Student: The target is Mannose-1-phosphate guanyltransferase C-terminal domain-containing protein, from Metazoa: MSLLAQELSLKMRSTILKDAVIKSNSWLESCIVGWRCCVGKWVRMEGTTVLGEDVIVKDEMYINGGQVLPHKSIATSVPEPQIIM

The starting nanobody, numbered sequentially, is: QVKLQESGGGLVQPGESLTLSCAVSVRIDDNRKDGWYRQAPGKQREMVASINSKGRTVYLDSVKGRFTVSRDNTKNTVKLQMNSLKPEDTAIYYCNADIIREDDFDDYWGQGTQVTVSS

A model of the two together, with the target as the first chain:
């Protein structure tokens, strides 16, 4: 792992809406991150994951195809597509 | 060094009520999101209820109408009123707070308190 990758987060084909925070070492692919979301460290999101506004994703979570309703918090990984209500 | 301390857990019969309380060690005027999570034996941890800095609440579907989360900023406490308790509500309940700043946020957890609803 290069020094450049330790402090950076990758955002490929992803839309990050206003005031969202994505902490270091996270990897986002094909995701929509809603307004004021907080994405923790070492998070991997993919599979057309959509975070509603004001969602918090705790550190080290993996989300594959999660559709997360606004104001929810994710403290357990979502390994397969589902709606988090 | 924010510390969270839960209290109010215990053993109750189905249909009874409990109030959980979470004391937050320092006053926080920042944008914050407080919440209650639970984990039953052999199950994944799940969000039960949350309340943001503007007072908006969100609940797990299975507890809607039975549980109420509230925050008293004067006493720096977060409470979970649990009514009509069922055996499936048995779990360790954890208090959680996220303190949100412009480009960062910090995540704090309590140690948990056991709630047991006899079957």
């Amino acid at each position: 792992m290069s020094l450049l990758a330790q402090e950076l987060s990758l955002k490929m084909r992803s839309t990050i809406l206003k005031d969202a925070v994505i902490k270091s070492n996270s990897w986002l692919e094909s995701c929509i991150v809603g307004w004021r979301c907080c994405v923790g460290k070492w998070v991997r999101m993919e599979g057309t994951t959509v975070l509603g506004e004001d969602v918090i994703v705790k550190d080290e979570m993996y989300i594959n195809g999660g559709q997360v309703l606004p104001h929810k918090s994710i403290a357990t990984s979502v390994p397969e597509p589902q709606i988090i209500m | 060094q924010v510390k969270l301390q839960e209290s109010g857990g215990g053993l109750v019969q189905p249909g009874e009520s409990l109030t959980l309380s979470c004391a937050v060690s320092v006053r926080i005027d920042d944008n914050r999101k407080d919440g209650w999570y639970r984990q039953a034996p052999g199950k994944q941890r799940e969000m039960v209820a949350s309340i943001n800095s503007k007072g908006r609440t969100v609940y797990l579907d299975s507890v809607k109408g039975r549980f109420t989360v509230s925050r008293d900023n004067t006493k720096n406490t977060v409470k979970l009123q649990m009514n009509s308790l069922k055996p499936e509500d048995t779990a360790i309940y954890y208090c959680n707070a996220d303190i949100i700043r412009e480009d960062d946020f910090d995540d704090y957890w309590g140690q948990g308190t056991q709630v047991t609803v006899s079957s």

Tutor: All structures and outcomes here come from computation, not from experiment.

Student: What does K33H/D98I/R101Y/E102P do?

Tutor: The binder's Lys33, in CDR1, hydrogen-bonds to the target's Ser73 and the backbone of Asp54, His71 and Lys72, and rests on Ile56. In CDR3, Asp98 touches target Ile56 and pairs with Lys58, while Arg101 and Glu102 graze target Val21. The variant ranks far worse, with no reliable pose. Histidine may be too short for lysine's hydrogen bonds, but four mutations share the blame.

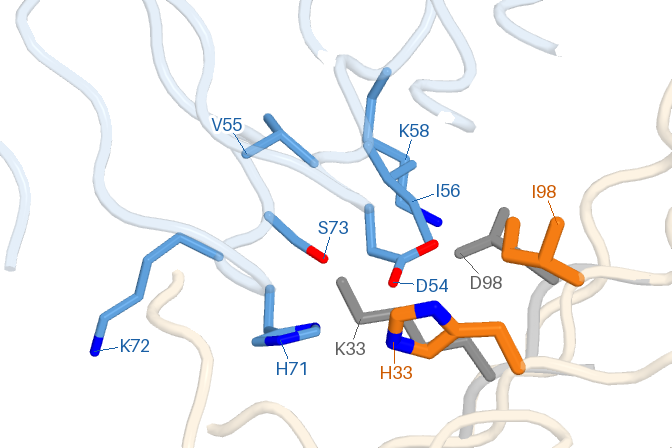
K33H and D98I near target Asp54, Ile56, Lys58 and His71, with old side chains gray, new ones orange and target residues blue. The close-ups each come from a single predicted structure, whose polar contacts are dashed; only those that persist from model to model count as bonds in the text.

Student: And R56Y?

Tutor: Arg56, in CDR2, lies against the target's His71 and hydrogen-bonds to it. Predicted affinity increases, making this the running best. Tyr56 keeps the packing without the hydrogen bond, and framework Tyr37 gains contact with target Lys58. An aromatic ring probably suits the histidine's flat face.

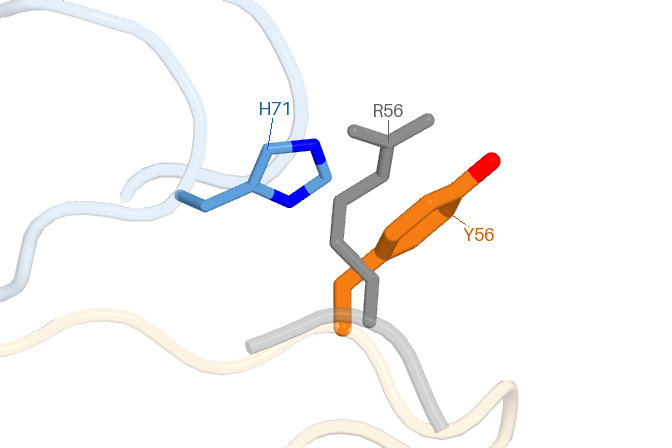
R56Y beside target His71.

Student: What about S50N/N96K/D98E/F105H?

Tutor: Ser50, in CDR2, brushes target His71, and Asn96 and Asp98 both engage target Lys58. Phe105, in CDR3, covers the target's Val21, Lys23, Cys38, Val39 and Gly40, with its backbone bonded to Lys23. Predicted affinity falls sharply, and no dependable pose emerges. Lys96 might repel the target's lysine, and His105 offers less nonpolar surface.

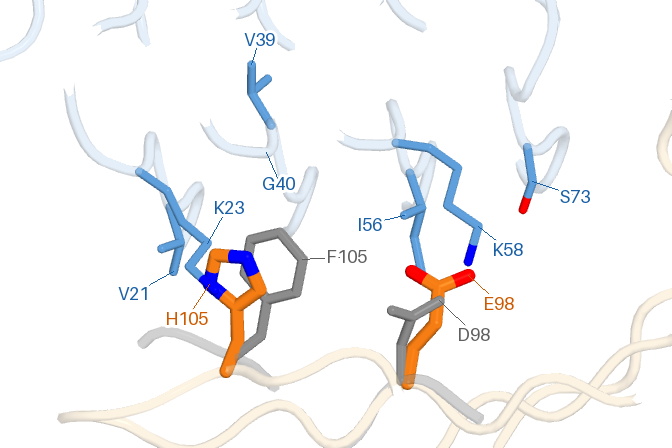
F105H and D98E laid onto the earlier pose, near target Val21, Lys23, Ile56 and Lys58.

Student: How does K33H/Y59T/D103V/D104W fare?

Tutor: Lys33 holds its hydrogen-bond network, whereas Tyr59 only skims target Lys72, Asp103 skims Val21, and Asp104 skims Val21 and Lys23. This ranks far worse and cannot be placed with confidence. Since the other three contacts are marginal, I suspect His33, without proof.

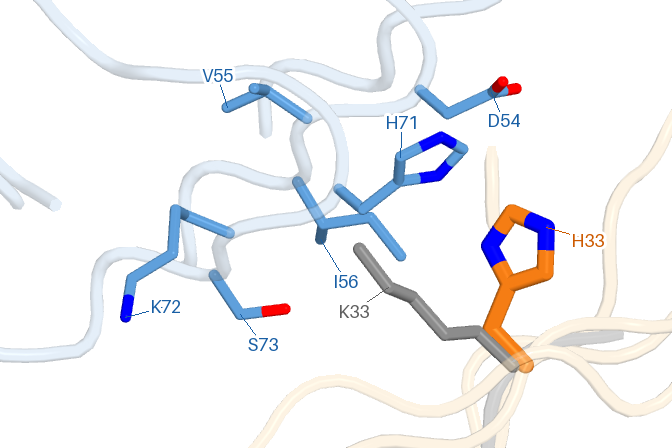
K33H laid onto the earlier pose, near target Asp54, His71 and Ser73.

Student: Next is Y56W/F105H.

Tutor: Tyr56 sits on target His71, and Phe105 on the patch around target Val21 and Cys38. The pair is predicted to destabilize the complex greatly, leaving no trustworthy pose. Tryptophan could be too bulky, histidine too polar, or both.

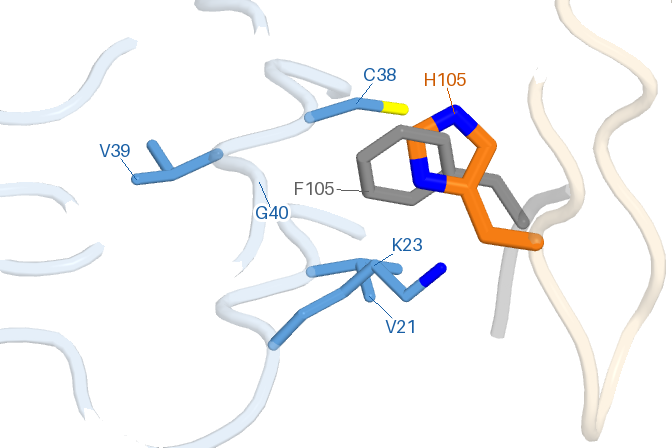
F105H laid onto the earlier pose, near target Val21, Lys23 and Cys38.

Student: What happens with F105V alone?

Tutor: It replaces the ring covering that same patch, and predicted affinity is much lower. Val105 keeps the backbone bond to target Lys23 but packs only against Cys38, which the binder's Ile100 no longer touches. Being hydrophobic is apparently insufficient here: the side chain also needs breadth.

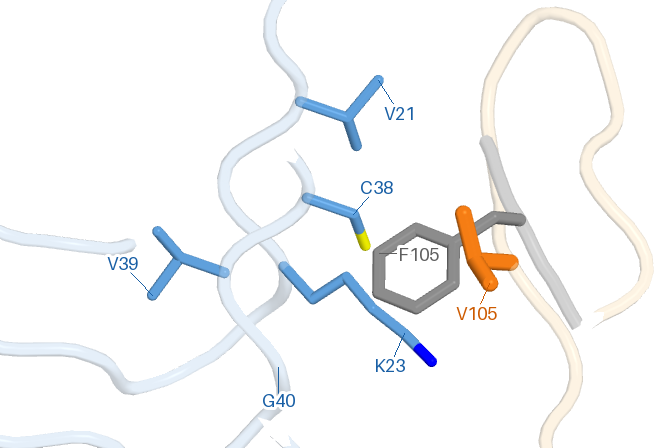
F105V beside target Val21, Lys23, Cys38, Val39 and Gly40.

Student: And K33R/R101Y?

Tutor: Lys33 bonds to target Ser73 and the backbone of Asp54 and His71, while Arg101 has no steady contact. The design ranks worse. Arg33 adds a salt bridge to target Asp54 and moves a backbone bond from His71 to Lys72. Tyr101 makes no lasting contact, and Tyr37 leaves target Lys58. These changes don't clearly explain the decline.

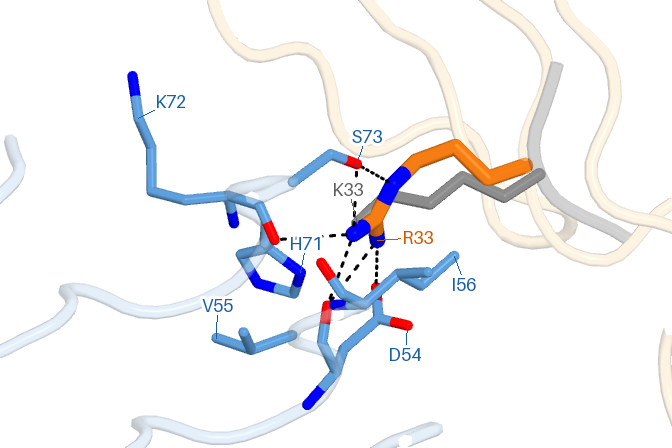
K33R among target Asp54, Ile56, His71, Lys72 and Ser73.

Student: What does K33Y/Y56H give?

Tutor: Lys33 bridges the target's Asp54 and His71 loops, and Tyr56 leans on His71. Predicted affinity decreases steeply, with no credible pose. A rigid, neutral ring probably cannot replace lysine among those backbone oxygens, though His56 may contribute.

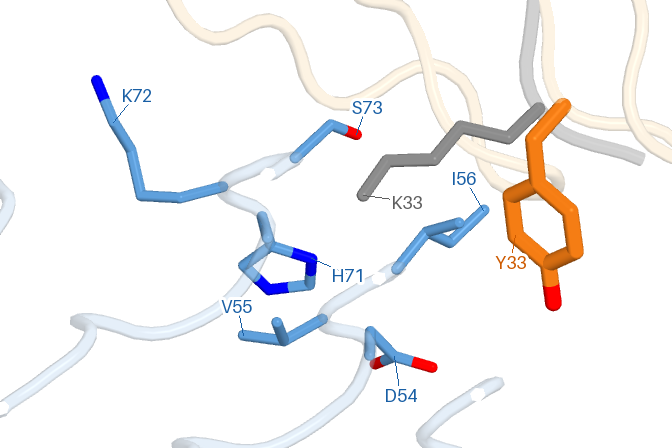
K33Y laid onto the earlier pose, near target Asp54, His71 and Ser73.

Student: How about K33R/E102P?

Tutor: Lys33 has those same partners, and Glu102 has no steady one. This is predicted to stabilize the complex and becomes the running best. Arg33 preserves lysine's contacts and adds the salt bridge to target Asp54, although Tyr37 loses target Lys58 and framework Met47 loses Ser73. Pro102 has no stable contact but might stiffen CDR3. Since K33R ranks worse alongside R101Y, arginine cannot simply take the credit.

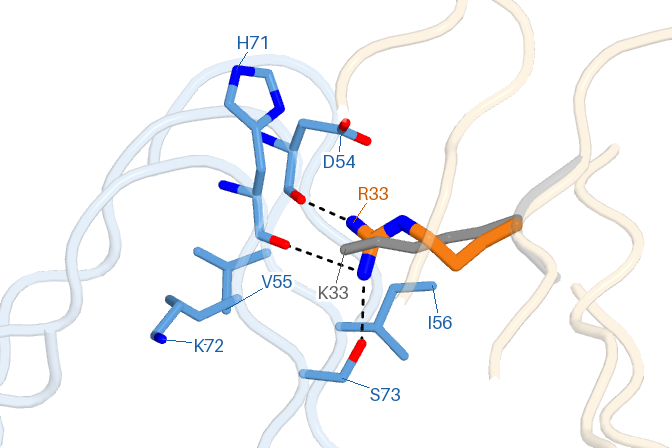
K33R beside target Asp54, Ile56, His71 and Ser73.

Student: What comes of V58A/N96D/D98V/R101Y?

Tutor: The binder's Val58, in CDR2, touches target His71 and Lys72. Asn96 hydrogen-bonds to the target's Lys58, Asp98 pairs with that lysine and touches Ile56, and Arg101 grazes Val21. Predicted affinity is higher, so all four enter the running best.

Asp96 now supplies the salt bridge, while Val98 rests on Ile56. Ala58 keeps only His71, and Tyr101 stays peripheral. Arg33 gains contacts with target His71 and Lys72, Tyr37 regains Lys58, and Phe105 loses Gly40. Plausibly, moving the charge to 96 frees 98 to meet isoleucine with a nonpolar side chain.

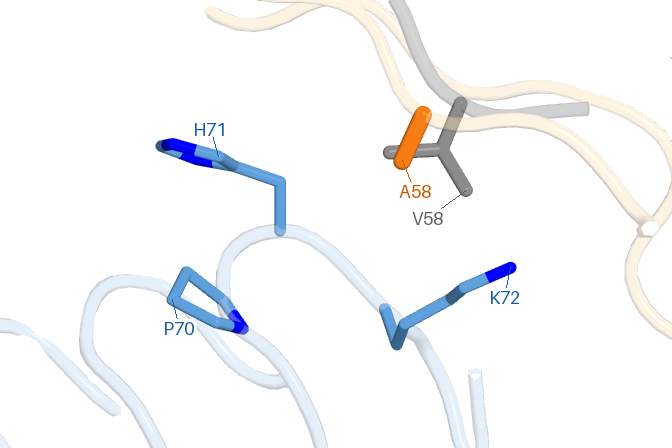
V58A near target Pro70, His71 and Lys72.

Student: What about reversing a charge with R33D?

Tutor: Arg33 pairs with target Asp54, packs against Ile56 and His71, and bonds to Ser73 and nearby backbone. Predicted affinity decreases. Asp33 retains only Ile56, and framework Gln44 and Arg45 let go of target Thr76. The binder's Asn52 picks up target His71 and its Lys54 picks up target Asp54, seemingly without compensating. A short acid is probably ill suited to facing another acid and backbone oxygens.

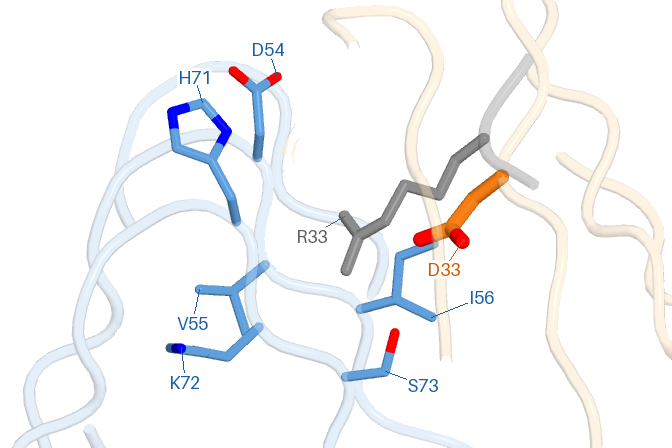
R33D among target Asp54, Ile56, His71 and Ser73.

Student: And N52G/I100F/F105H/D107I?

Tutor: Asn52 hydrogen-bonds to target Asp54, Ile100 touches Cys38, Phe105 covers the patch beside it, and Asp107 pairs with Lys58. The result ranks far worse, without a reliable pose. Two polar contacts become impossible and Phe105 is gone, so several causes are plausible.

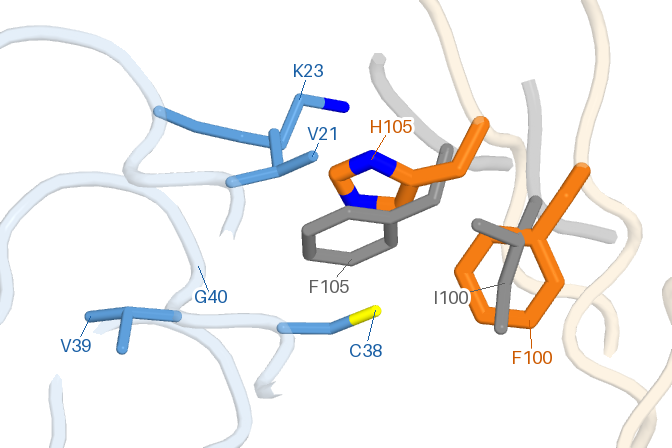
F105H and I100F laid onto the earlier pose, near target Val21, Lys23 and Cys38.

Student: What does R33K do on its own?

Tutor: Arg33 links target Asp54 with the stretch from His71 to Ser73. With lysine, predicted affinity is essentially unchanged, and the running best keeps arginine. Lys33 also forms the Asp54 salt bridge and bonds to the backbone of Asp54 and His71, though not to Lys72 or Ser73. Either long, positive side chain seems to serve.

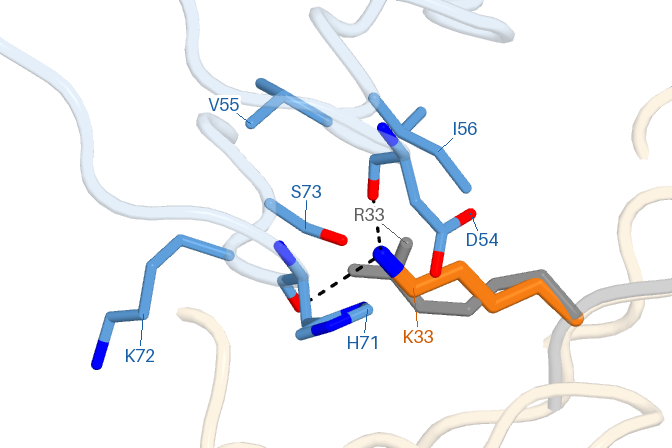
R33K beside target Asp54, His71, Lys72 and Ser73.

Student: How does Y56R/A58V/D96N/D104Y turn out?

Tutor: Tyr56 and Ala58 both touch target His71, while Asp96 and Asp104 pair with target Lys58 and Lys23, respectively. Predicted affinity drops greatly, and the binder's placement is uncertain. Removing two salt bridges and the ring on His71 could account for it, but the effects cannot be separated.

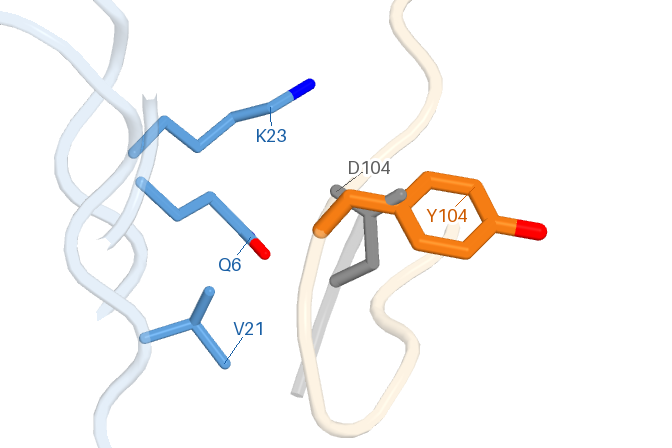
D104Y laid onto the earlier pose, near target Gln6, Val21 and Lys23.

Student: And just D96N/V98D?

Tutor: Asp96 pairs with target Lys58, and Val98 sits on Ile56. Restoring the starting residues ranks far worse. Asn96 hydrogen-bonds to that lysine, Asp98 pairs with it while touching Ile56, and Phe105 recovers target Gly40. A salt bridge survives, so its placement seems to matter: a charge against isoleucine may be costly to bury. This supports Asp96 and Val98 as a pair, not individually.

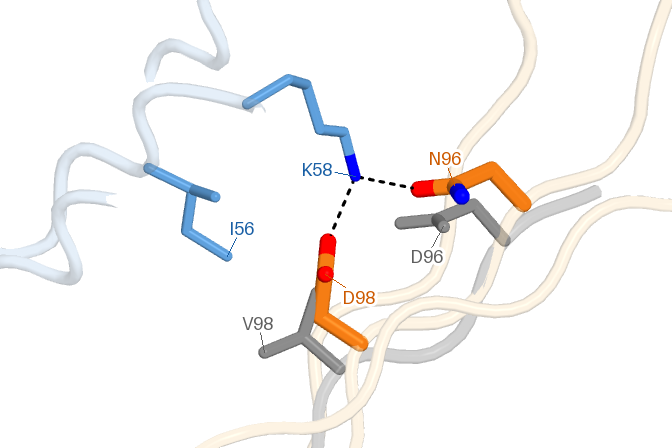
V98D and D96N beside target Ile56 and Lys58.

Student: What about V98F?

Tutor: Val98 contacts only target Ile56. The mutation is predicted to destabilize the complex strongly. Phe98 reaches Cys38 as well, but the binder's Tyr37 loses target Ser73, and Ser50 loses its bond to the His71 backbone. The larger ring probably wedges the surfaces apart.

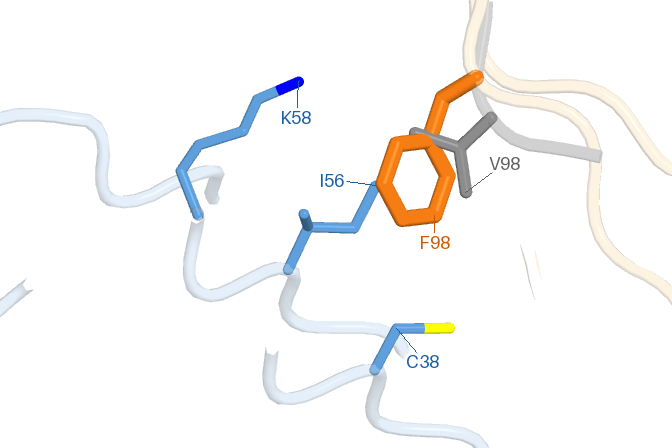
V98F near target Cys38, Ile56 and Lys58.

Student: What happens with N31D/A58V/D104S/D107T?

Tutor: Asn31, in CDR1, has no steady contact, Ala58 touches target His71, and Asp104 and Asp107 pair with target Lys23 and Lys58. Predicted affinity is lower, and the binder adopts a different pose. Asp31 now grazes the target's Pro79, Val58 meets Pro81, Ser104 meets Glu60, and Thr107 hydrogen-bonds to Arg44. Losing both salt bridges may release the earlier arrangement.

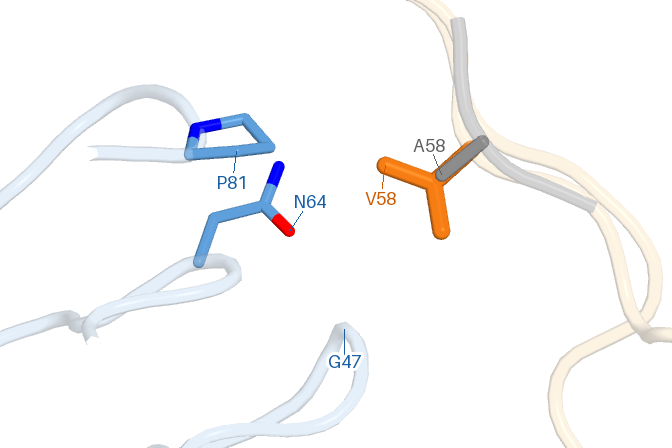
A58V with the old binder laid onto the new pose, near target Gly47, Asn64 and Pro81.

Student: Which design is best overall?

Tutor: The one carrying K33R/R56Y/V58A/N96D/D98V/R101Y/E102P, which ranks far better than the start and has a confidently predicted interface: QVKLQESGGGLVQPGESLTLSCAVSVRIDDNRRDGWYRQAPGKQREMVASINSKGYTAYLDSVKGRFTVSRDNTKNTVKLQMNSLKPEDTAIYYCDAVIIYPDDFDDYWGQGTQVTVSS

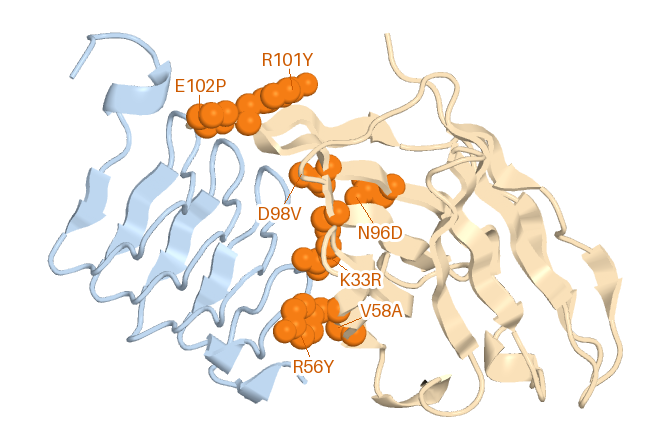
The whole final complex, with the target pale blue, the binder pale orange and side chains that differ from the start as orange spheres.

Student: So what does this target want from a binder?

Tutor: The predictions favor arginine or lysine at binder position 33, reaching target Asp54 and the backbone around His71, and tyrosine at 56 against His71. In CDR3, they favor an acid at 96 for target Lys58 together with a small hydrophobic residue at 98 for Ile56, and phenylalanine at 105 across the Val21 and Cys38 patch.

Asp104 and Asp107 look worth keeping for the target's lysines, though neither is changed alone. Framework Tyr37, Gln44, Arg45 and Met47 also meet the target between Lys72 and Thr76. The individual roles of Ala58, Tyr101 and Pro102 remain unresolved.

The predictions argue against an acid at 33, a bulky ring at 98, a small residue at 105, and moving the charge from 96 back to 98. Rings at 33 and histidine at 105 also fare badly, though always alongside other mutations.